The starting design was an antibody Fv against bovine NFATC1 (nuclear factor of activated T-cells, cytoplasmic 1). All structures and binding effects here came from computation, not measurement.

Target sequence: PSLPALDWQLPSHSGPYELRIEVQPKSHHRAHYETEGSRGAVKASAGGHPSVQLHGYVESEPLTLQLFIGTADDRLLRPHAFYQVHRITGKTVSTASHEAVVCSTKVLEIPLLPENNMRATIDCAGILKLRNSDIELRKGETDIGRKNTRVRLVFRVHIPQPNGRTLSLQVASNPIECSQRSA

Starting design: VH: QVQLQESGPGLVKPSETLSLTCTVSGGSISSYYVHWVRQAPGKGLEWLGVIYYSGSTDYNTPFTSRLTISVDTSKNQFSLKLSSVTAADTAVYYCARGGYRYDWSGYFDYWGQGTLVTVSS VL: EIVLTQSPDFQSVTPKEKVTITCRASQSIGSSIHWYQQKPDQSPKLLIKYASQSFSGIPSRFSGSGSGTDFTLTINSLEAEDAATYYCHQSSSLPYTFGQGTKLEIK

Structure prediction before any mutation:
Amino acid sequence: PSLPALDWQLPSHSGPYELRIEVQPKSHHRAHYETEGSRGAVKASAGGHPSVQLHGYVESEPLTLQLFIGTADDRLLRPHAFYQVHRITGKTVSTASHEAVVCSTKVLEIPLLPENNMRATIDCAGILKLRNSDIELRKGETDIGRKNTRVRLVFRVHIPQPNGRTLSLQVASNPIECSQRSA
Amino acid sequence: QVQLQESGPGLVKPSETLSLTCTVSGGSISSYYVHWVRQAPGKGLEWLGVIYYSGSTDYNTPFTSRLTISVDTSKNQFSLKLSSVTAADTAVYYCARGGYRYDWSGYFDYWGQGTLVTVSS
Amino acid sequence: EIVLTQSPDFQSVTPKEKVTITCRASQSIGSSIHWYQQKPDQSPKLLIKYASQSFSGIPSRFSGSGSGTDFTLTINSLEAEDAATYYCHQSSSLPYTFGQGTKLEIK
Repeated sequence: PSLPALDWQLPSHSGPYELRIEVQPKSHHRAHYETEGSRGAVKASAGGHPSVQLHGYVESEPLTLQLFIGTADDRLLRPHAFYQVHRITGKTVSTASHEAVVCSTKVLEIPLLPENNMRATIDCAGILKLRNSDIELRKGETDIGRKNTRVRLVFRVHIPQPNGRTLSLQVASNPIECSQRSA
Repeated sequence: QVQLQESGPGLVKPSETLSLTCTVSGGSISSYYVHWVRQAPGKGLEWLGVIYYSGSTDYNTPFTSRLTISVDTSKNQFSLKLSSVTAADTAVYYCARGGYRYDWSGYFDYWGQGTLVTVSS
Repeated sequence: EIVLTQSPDFQSVTPKEKVTITCRASQSIGSSIHWYQQKPDQSPKLLIKYASQSFSGIPSRFSGSGSGTDFTLTINSLEAEDAATYYCHQSSSLPYTFGQGTKLEIK
């Protein structure tokens, strides 16, 4: 019954199912500190917002898409030590979402609906930069947050199987540069 | 059997805060998404907002500055507060379940019986 | 915001007749539409979810159809207890919205 840890490596494709990012985020998103105003939701290069679709799912029950901020430059994909996802609300957002915390990592939960072909538009996600005093380092990590400014959006879905087990898929976006000083 | 019941003062003065609770029996609310819907006398249904199991909320646009929806899991209750009320806020107020964690059902399967709140001097 | 427009606003009907109520969305909502019945002084009661799926315990005379922008609730053999106001409701995007309602009365 327990779901895979966020640093477990998961495939994007298994059996009939594939979790795919249909519209990638822009390569740059200016993150904000908690003490600043929000910089808004992550956008796509051609306008609009990223989108994610689960292919091969033919059941009628909605599923939950998880989103967290992951590393871009590490050998293994894992939750980013210096950035967290931030929930965006307001009149410009049409996609429902809510926040959860998994082992100190903020995760957005977003519906994947059969009536929308299991496709979600990610208009509800921004990126928060943690202050150095708030950073919880994992074993083997160093505190070089000023230079570790690239992230990826990491999406997961957990698909119940007839046998009672759960099939878990993960896909990560193209890297996003979050530094404000980059020119 | 899950049941929802609204309660609160039936009369509220203009400019004051309307405050209601939704008490749930027959189930644990720890995973519920609860919506608030109102209906002015002789009028249709108006969605006000939702609170998710996590405490996150979404509000209908006209209410974002005046509406607060909250949950108290120790009392198995949801609450609605609407500030700065006017006569236009006179309505029957309903709470309804519209999904739960990992079930993004958008339909409202359980409704409270509703409570009339009149805004009058 | 997605506007739902029901038709008709009001209909006086005879028992045993077939009744059709329509709901049109201002933009495509797939099948994310739900139908409720509200009798006088009562809470709404869910009849049909996701355009065509009957909710548990709902009489088979109630059915729904449609996809995209045009949706229909059908009562195939009206009974006296079906006198009520009927609402469609979309859950495709925030904010959720309802149609203005269709009141059915028995002749």

Numbering runs sequentially along each chain, not by an antibody scheme. Binder residues are marked HC (heavy chain) or LC (light chain), and unmarked residues belong to the target.

The heavy chain gathered around target His98, with HC Tyr33, Tyr52, Tyr53, Ser54, Ser56 and Trp104 all against it. HC Asp58 formed a salt bridge with Arg87, and HC Arg101 formed one with Glu109. LC Ser32 and LC Tyr50 met the target loop at Glu115, while LC Leu94 lay by Ser94 and Ala96.

## Candidate 1

LC Leu94Gln seemed to diminish predicted affinity. In CDR-L3, the leucine had rested on Ala96 and shared a backbone hydrogen bond with target Ser94. With glutamine, the binder could not be placed reliably, suggesting that a polar amide suited this small nonpolar patch poorly. The starting design remained the baseline.

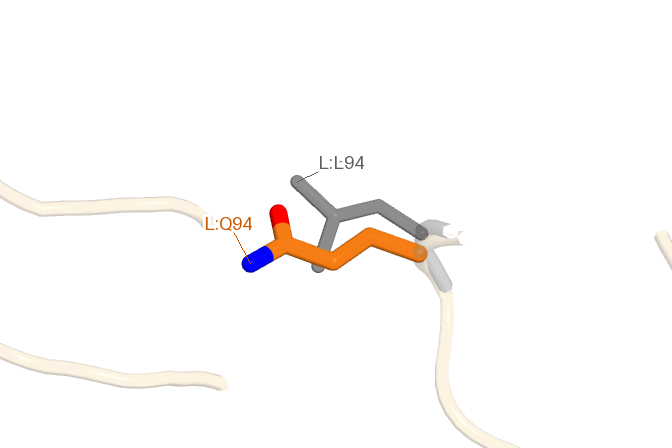
LC Leu94Gln with the old binder laid onto the new pose, old side chain gray and new orange, and no target residue (blue in close-ups) near enough to draw. Each close-up shows one of several predicted models, with close polar atoms joined by dashes; some don't hold up in repeat predictions, and the text doesn't count them.

## Candidate 2

HC Ser54Arg was evaluated for its effect on binding, and the prediction was strongly favorable. The CDR-H2 serine had touched His98 and hydrogen-bonded to the Glu99 backbone. Arginine stretched across His98 and Ala100 to form a salt bridge with Glu109, and HC Tyr102 gained contacts with His98 and Glu109. This longer reach and charge pairing apparently outweighed the lost bonds from HC Tyr53 and HC Arg101 to Glu109, and from LC Ser32 to Glu115. The candidate became the baseline.

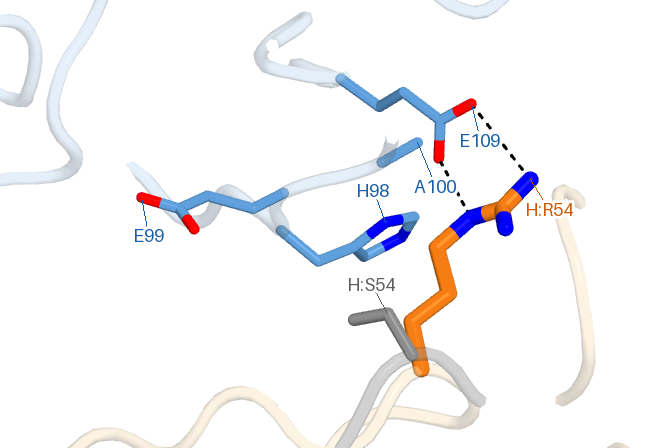
HC Ser54Arg with target His98, Glu99, Ala100 and Glu109.

## Candidate 3

Under LC Ser32Asn, modelled binding was far worse. The CDR-L1 serine had only grazed Glu115 and Asn116, yet replacing it left the binder's placement uncertain. Such faint contacts did not explain so large a drop. The change was discarded.

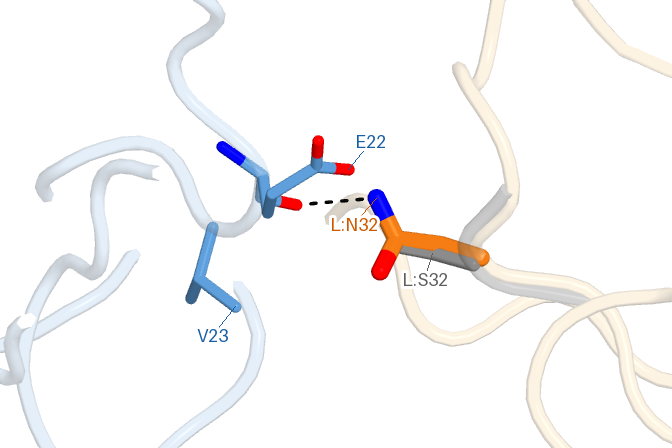
LC Ser32Asn, the old binder laid onto the new pose, with target Glu22 and Val23.

## Candidate 4

If the binder took on HC Arg54Ser/LC Gly30Tyr/LC Gln53Lys, its engagement was expected to be impaired. LC Tyr30 reached Asn116 and Asn117, where glycine had only brushed Glu115, and LC Lys53 added a salt bridge to Glu115. However, HC Ser54 kept little of the arginine's contact, and HC Ser56 lost its packing against Arg87 and His98. The heavy-chain losses may have dominated, even though HC Tyr53 and HC Arg101 regained their bonds to Glu109. The baseline stood.

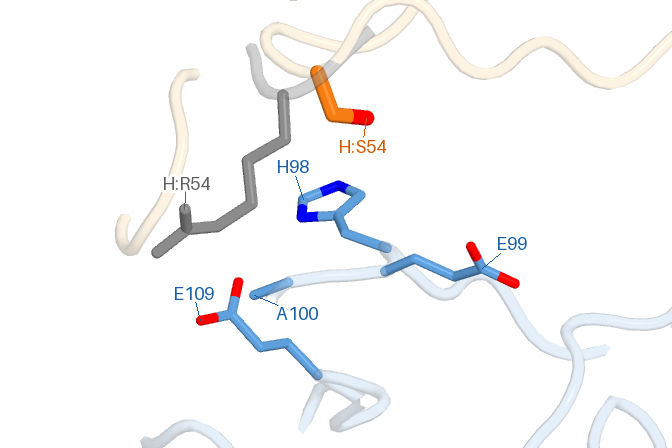
HC Arg54Ser with target His98, Glu99, Ala100 and Glu109.

## Candidate 5

For HC Tyr53His/HC Trp104Ile, the computed effect was strongly unfavorable for binding. HC Tyr53 had leaned on His98, while HC Trp104 in CDR-H3 had hydrogen-bonded to Thr64 and covered His98, Glu109, Ile110 and Pro111. No dependable pose remained. Isoleucine lacks both the breadth and the hydrogen-bond donor of an indole, a plausible cause, but neither change was tried alone. Both were dropped.

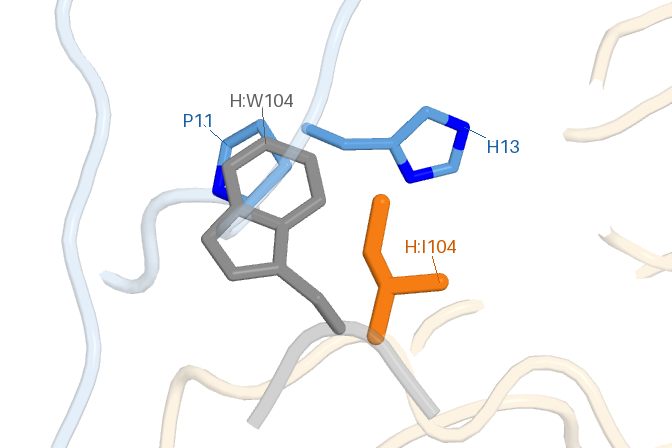
HC Trp104Ile, the old binder laid onto the new pose, with target Pro11 and His13.

## Candidate 6

HC Arg54Ser/HC Tyr102Ser/HC Ser105Arg/LC Gly30Tyr/LC Ser91Tyr on the target: a predicted improvement. HC Ser54 hydrogen-bonded to His98 but gave up the salt bridge to Glu109, and HC Ser102 shed most of the tyrosine's contacts. In exchange, two positions without steady contacts joined the interface. HC Arg105 paired with Glu115, lay against Pro62 and bonded to the Ser60 backbone, while LC Tyr91 hydrogen-bonded to Glu115. LC Tyr30 also covered Glu115 and Asn116, bonding to the latter.

Surrounding this acidic loop with longer, hydrogen-bonding side chains probably helped, though no single change could take the credit. All five entered the baseline.

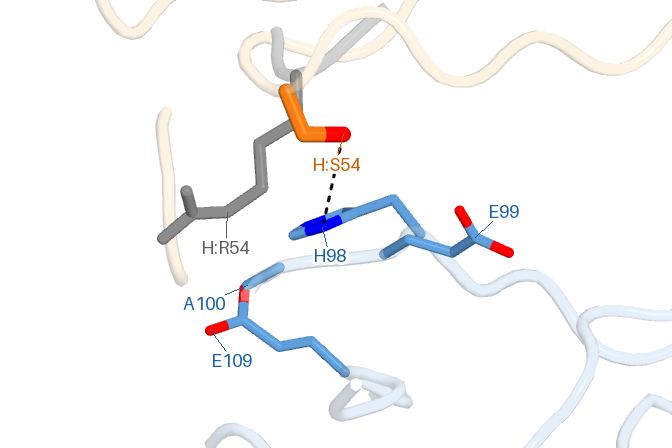
HC Arg54Ser with target His98, Glu99, Ala100 and Glu109.

## Candidate 7

HC Val50Ile/LC Ser92Tyr seemed to leave predicted affinity intact. Neither side chain at HC position 50 made lasting contact with the target. LC Ser92 had skimmed Ser94, whereas tyrosine settled against Asn116. LC Ser32 gained a hydrogen bond to Asn116 as LC Tyr30 lost its own, which looked like an even trade. Neither change was kept.

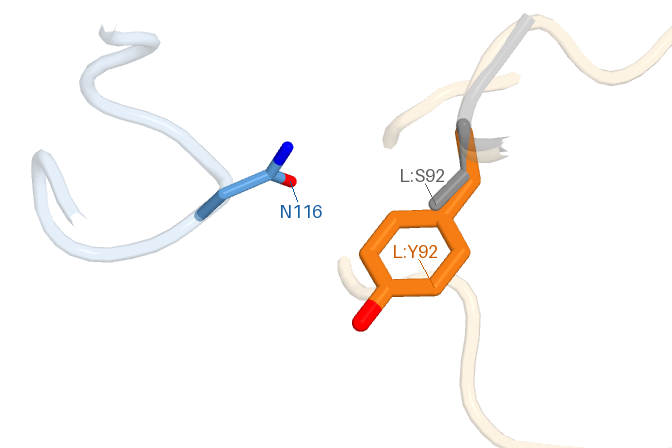
LC Ser92Tyr with target Asn116.

## Candidate 8

HC Ser56Asp was evaluated, and the computed call on binding was neutral. The CDR-H2 aspartate retained serine's contacts with His98 and the Glu99 backbone and also touched Arg87. Its negative charge sat close to that of Glu99, perhaps cancelling any benefit. The baseline was unchanged.

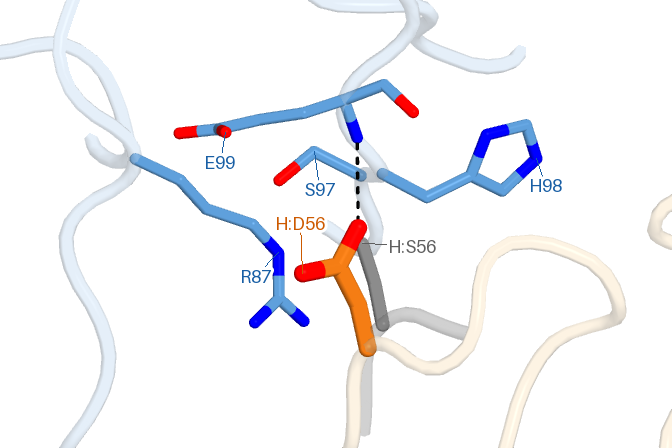
HC Ser56Asp with target Arg87, Ser97, His98 and Glu99.

## Candidate 9

Under HC Gly106Met/LC Tyr96Trp, predicted binding was better. In CDR-L3, tyrosine had hardly reached target Ala96, whereas the larger tryptophan packed against it. HC Met106, like the glycine before it, had no steady target contact, and HC Trp104 lost its packing against Ser97. Better cover of the alanine was a plausible reason, but methionine might also have shaped CDR-H3 indirectly. Both changes were carried forward.

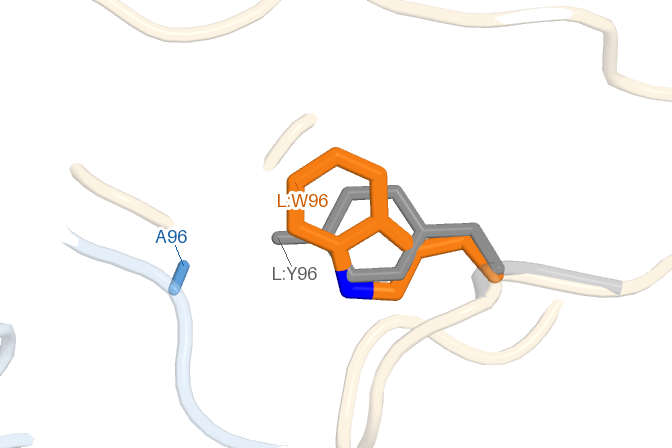
LC Tyr96Trp with target Ala96.

## Candidate 10

If this new baseline took on HC Ser56Asp, its engagement was expected to be preserved. Aspartate repeated serine's contacts with Arg87, His98 and the Glu99 backbone, again bringing like charges together. HC Arg101 gained bonds to Thr64 and Glu109, while HC Ser54 let go of His98. These shifts appeared to balance, and serine stayed.

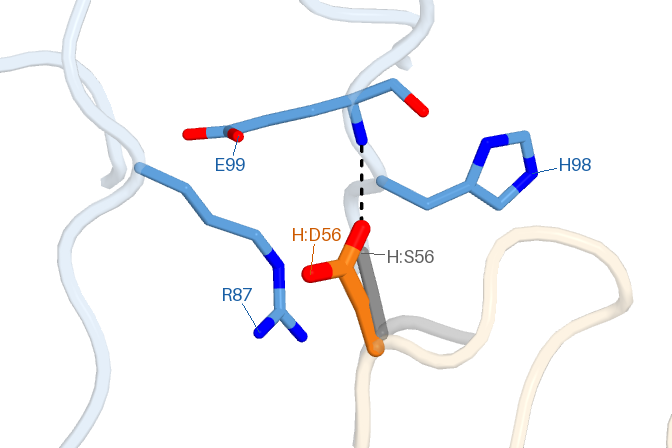
HC Ser56Asp with target Arg87, His98 and Glu99.

## Candidate 11

For HC Ser56Asp/HC Arg101Lys/LC Tyr50Arg, the modelled effect on binding was neutral. Aspartate again sat near Glu99, and lysine, like the arginine it replaced, only brushed Thr64. In CDR-L2, where tyrosine no longer made steady contact, LC Arg50 touched Glu115 and bonded to the Ser60 backbone. HC Arg105 already engaged both, so another arginine may have had little to add. The baseline held.

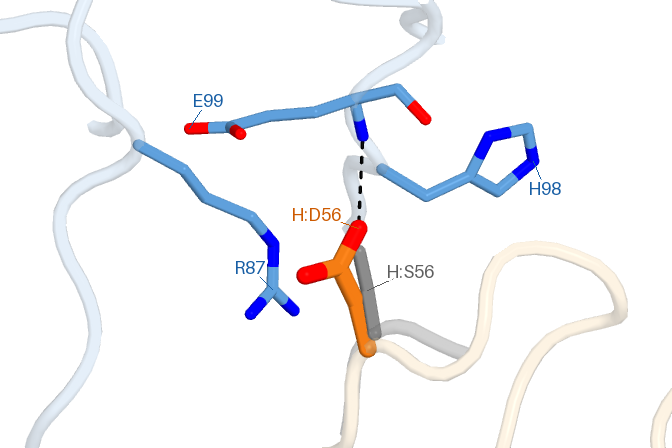
HC Ser56Asp with target Arg87, His98 and Glu99.

## Candidate 12

LC Ser92Tyr on the target: a probable wash in predicted binding. Tried alone, the tyrosine again exchanged a faint touch on Ser94 for packing against Asn116, and LC Tyr30 again lost its hydrogen bond there. The two tyrosines may have competed for the same asparagine. The change was set aside.

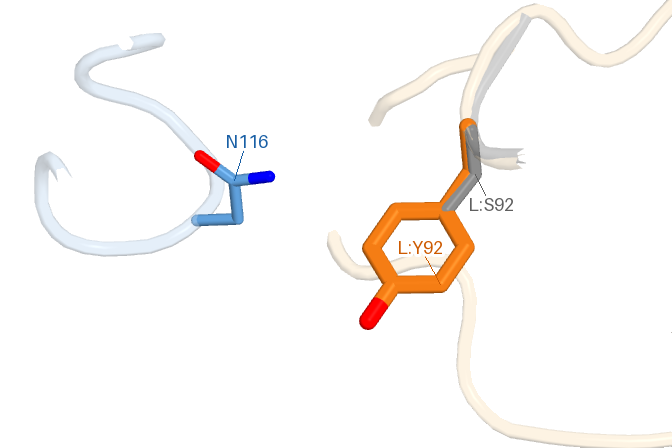
LC Ser92Tyr with target Asn116.

## Candidate 13

HC Tyr33Phe seemed to leave computed affinity about the same. Removing the hydroxyl in CDR-H1 removed a hydrogen bond to His98 and left the ring scarcely in contact. That bond appeared dispensable, perhaps because other side chains still enclosed the histidine. The baseline kept tyrosine.

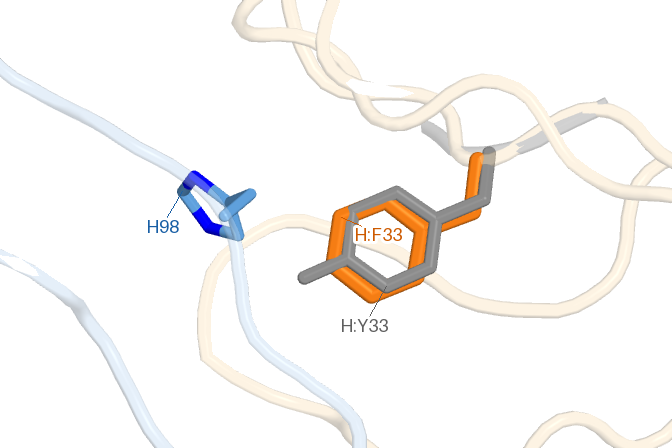
HC Tyr33Phe with target His98.

## Candidate 14

LC Ser32Asn was evaluated on the current baseline, and the prediction for binding was neutral. Serine had barely reached Glu115; asparagine hydrogen-bonded to Asn116 while LC Tyr30 lost that bond. The same change had fared far worse in candidate 3, so the contacts added since may have made the pose more tolerant. It was not adopted.

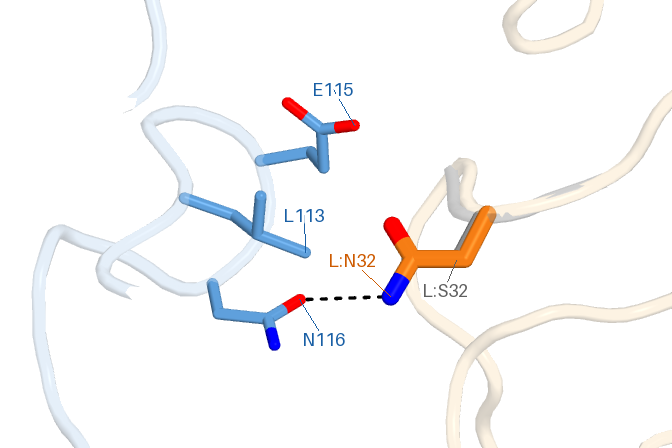
LC Ser32Asn with target Leu113, Glu115 and Asn116.

## Final design and target preferences

The best design overall was candidate 9: VH: QVQLQESGPGLVKPSETLSLTCTVSGGSISSYYVHWVRQAPGKGLEWLGVIYYSGSTDYNTPFTSRLTISVDTSKNQFSLKLSSVTAADTAVYYCARGGYRSDWRMYFDYWGQGTLVTVSS VL: EIVLTQSPDFQSVTPKEKVTITCRASQSIYSSIHWYQQKPDQSPKLLIKYASQSFSGIPSRFSGSGSGTDFTLTINSLEAEDAATYYCHQYSSLPWTFGQGTKLEIK

It differed from the start by HC Tyr102Ser/Ser105Arg/Gly106Met and LC Gly30Tyr/Ser91Tyr/Tyr96Trp. It was predicted to bind far better than the start, with a confidently modelled interface.

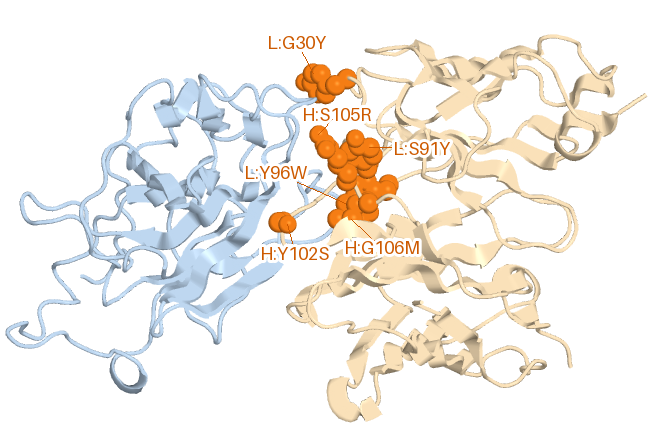
The whole final complex, target pale blue and binder pale orange, with side chains that differ from the start as orange spheres.

The predictions favored an aromatic enclosure of His98 by HC Tyr52, Tyr53 and Trp104, flanked by HC Asp58 pairing with Arg87. At target Ala96 they favored nonpolar cover from LC Leu94 and LC Trp96, the latter tested only alongside HC Met106. Acidic patches suited long cationic or hydrogen-bonding side chains: HC Arg54 at Glu109 gave a large predicted gain, and the combination placing HC Arg105, LC Tyr30 and LC Tyr91 around Glu115 did better still without it.

The predictions argued against glutamine at LC position 94 and against shrinking HC Tyr53 and HC Trp104 together, while the risk of LC Asn32 depended on the surrounding design. They showed no benefit from an acid beside Glu99, or from further partners for Asn116 once it was engaged.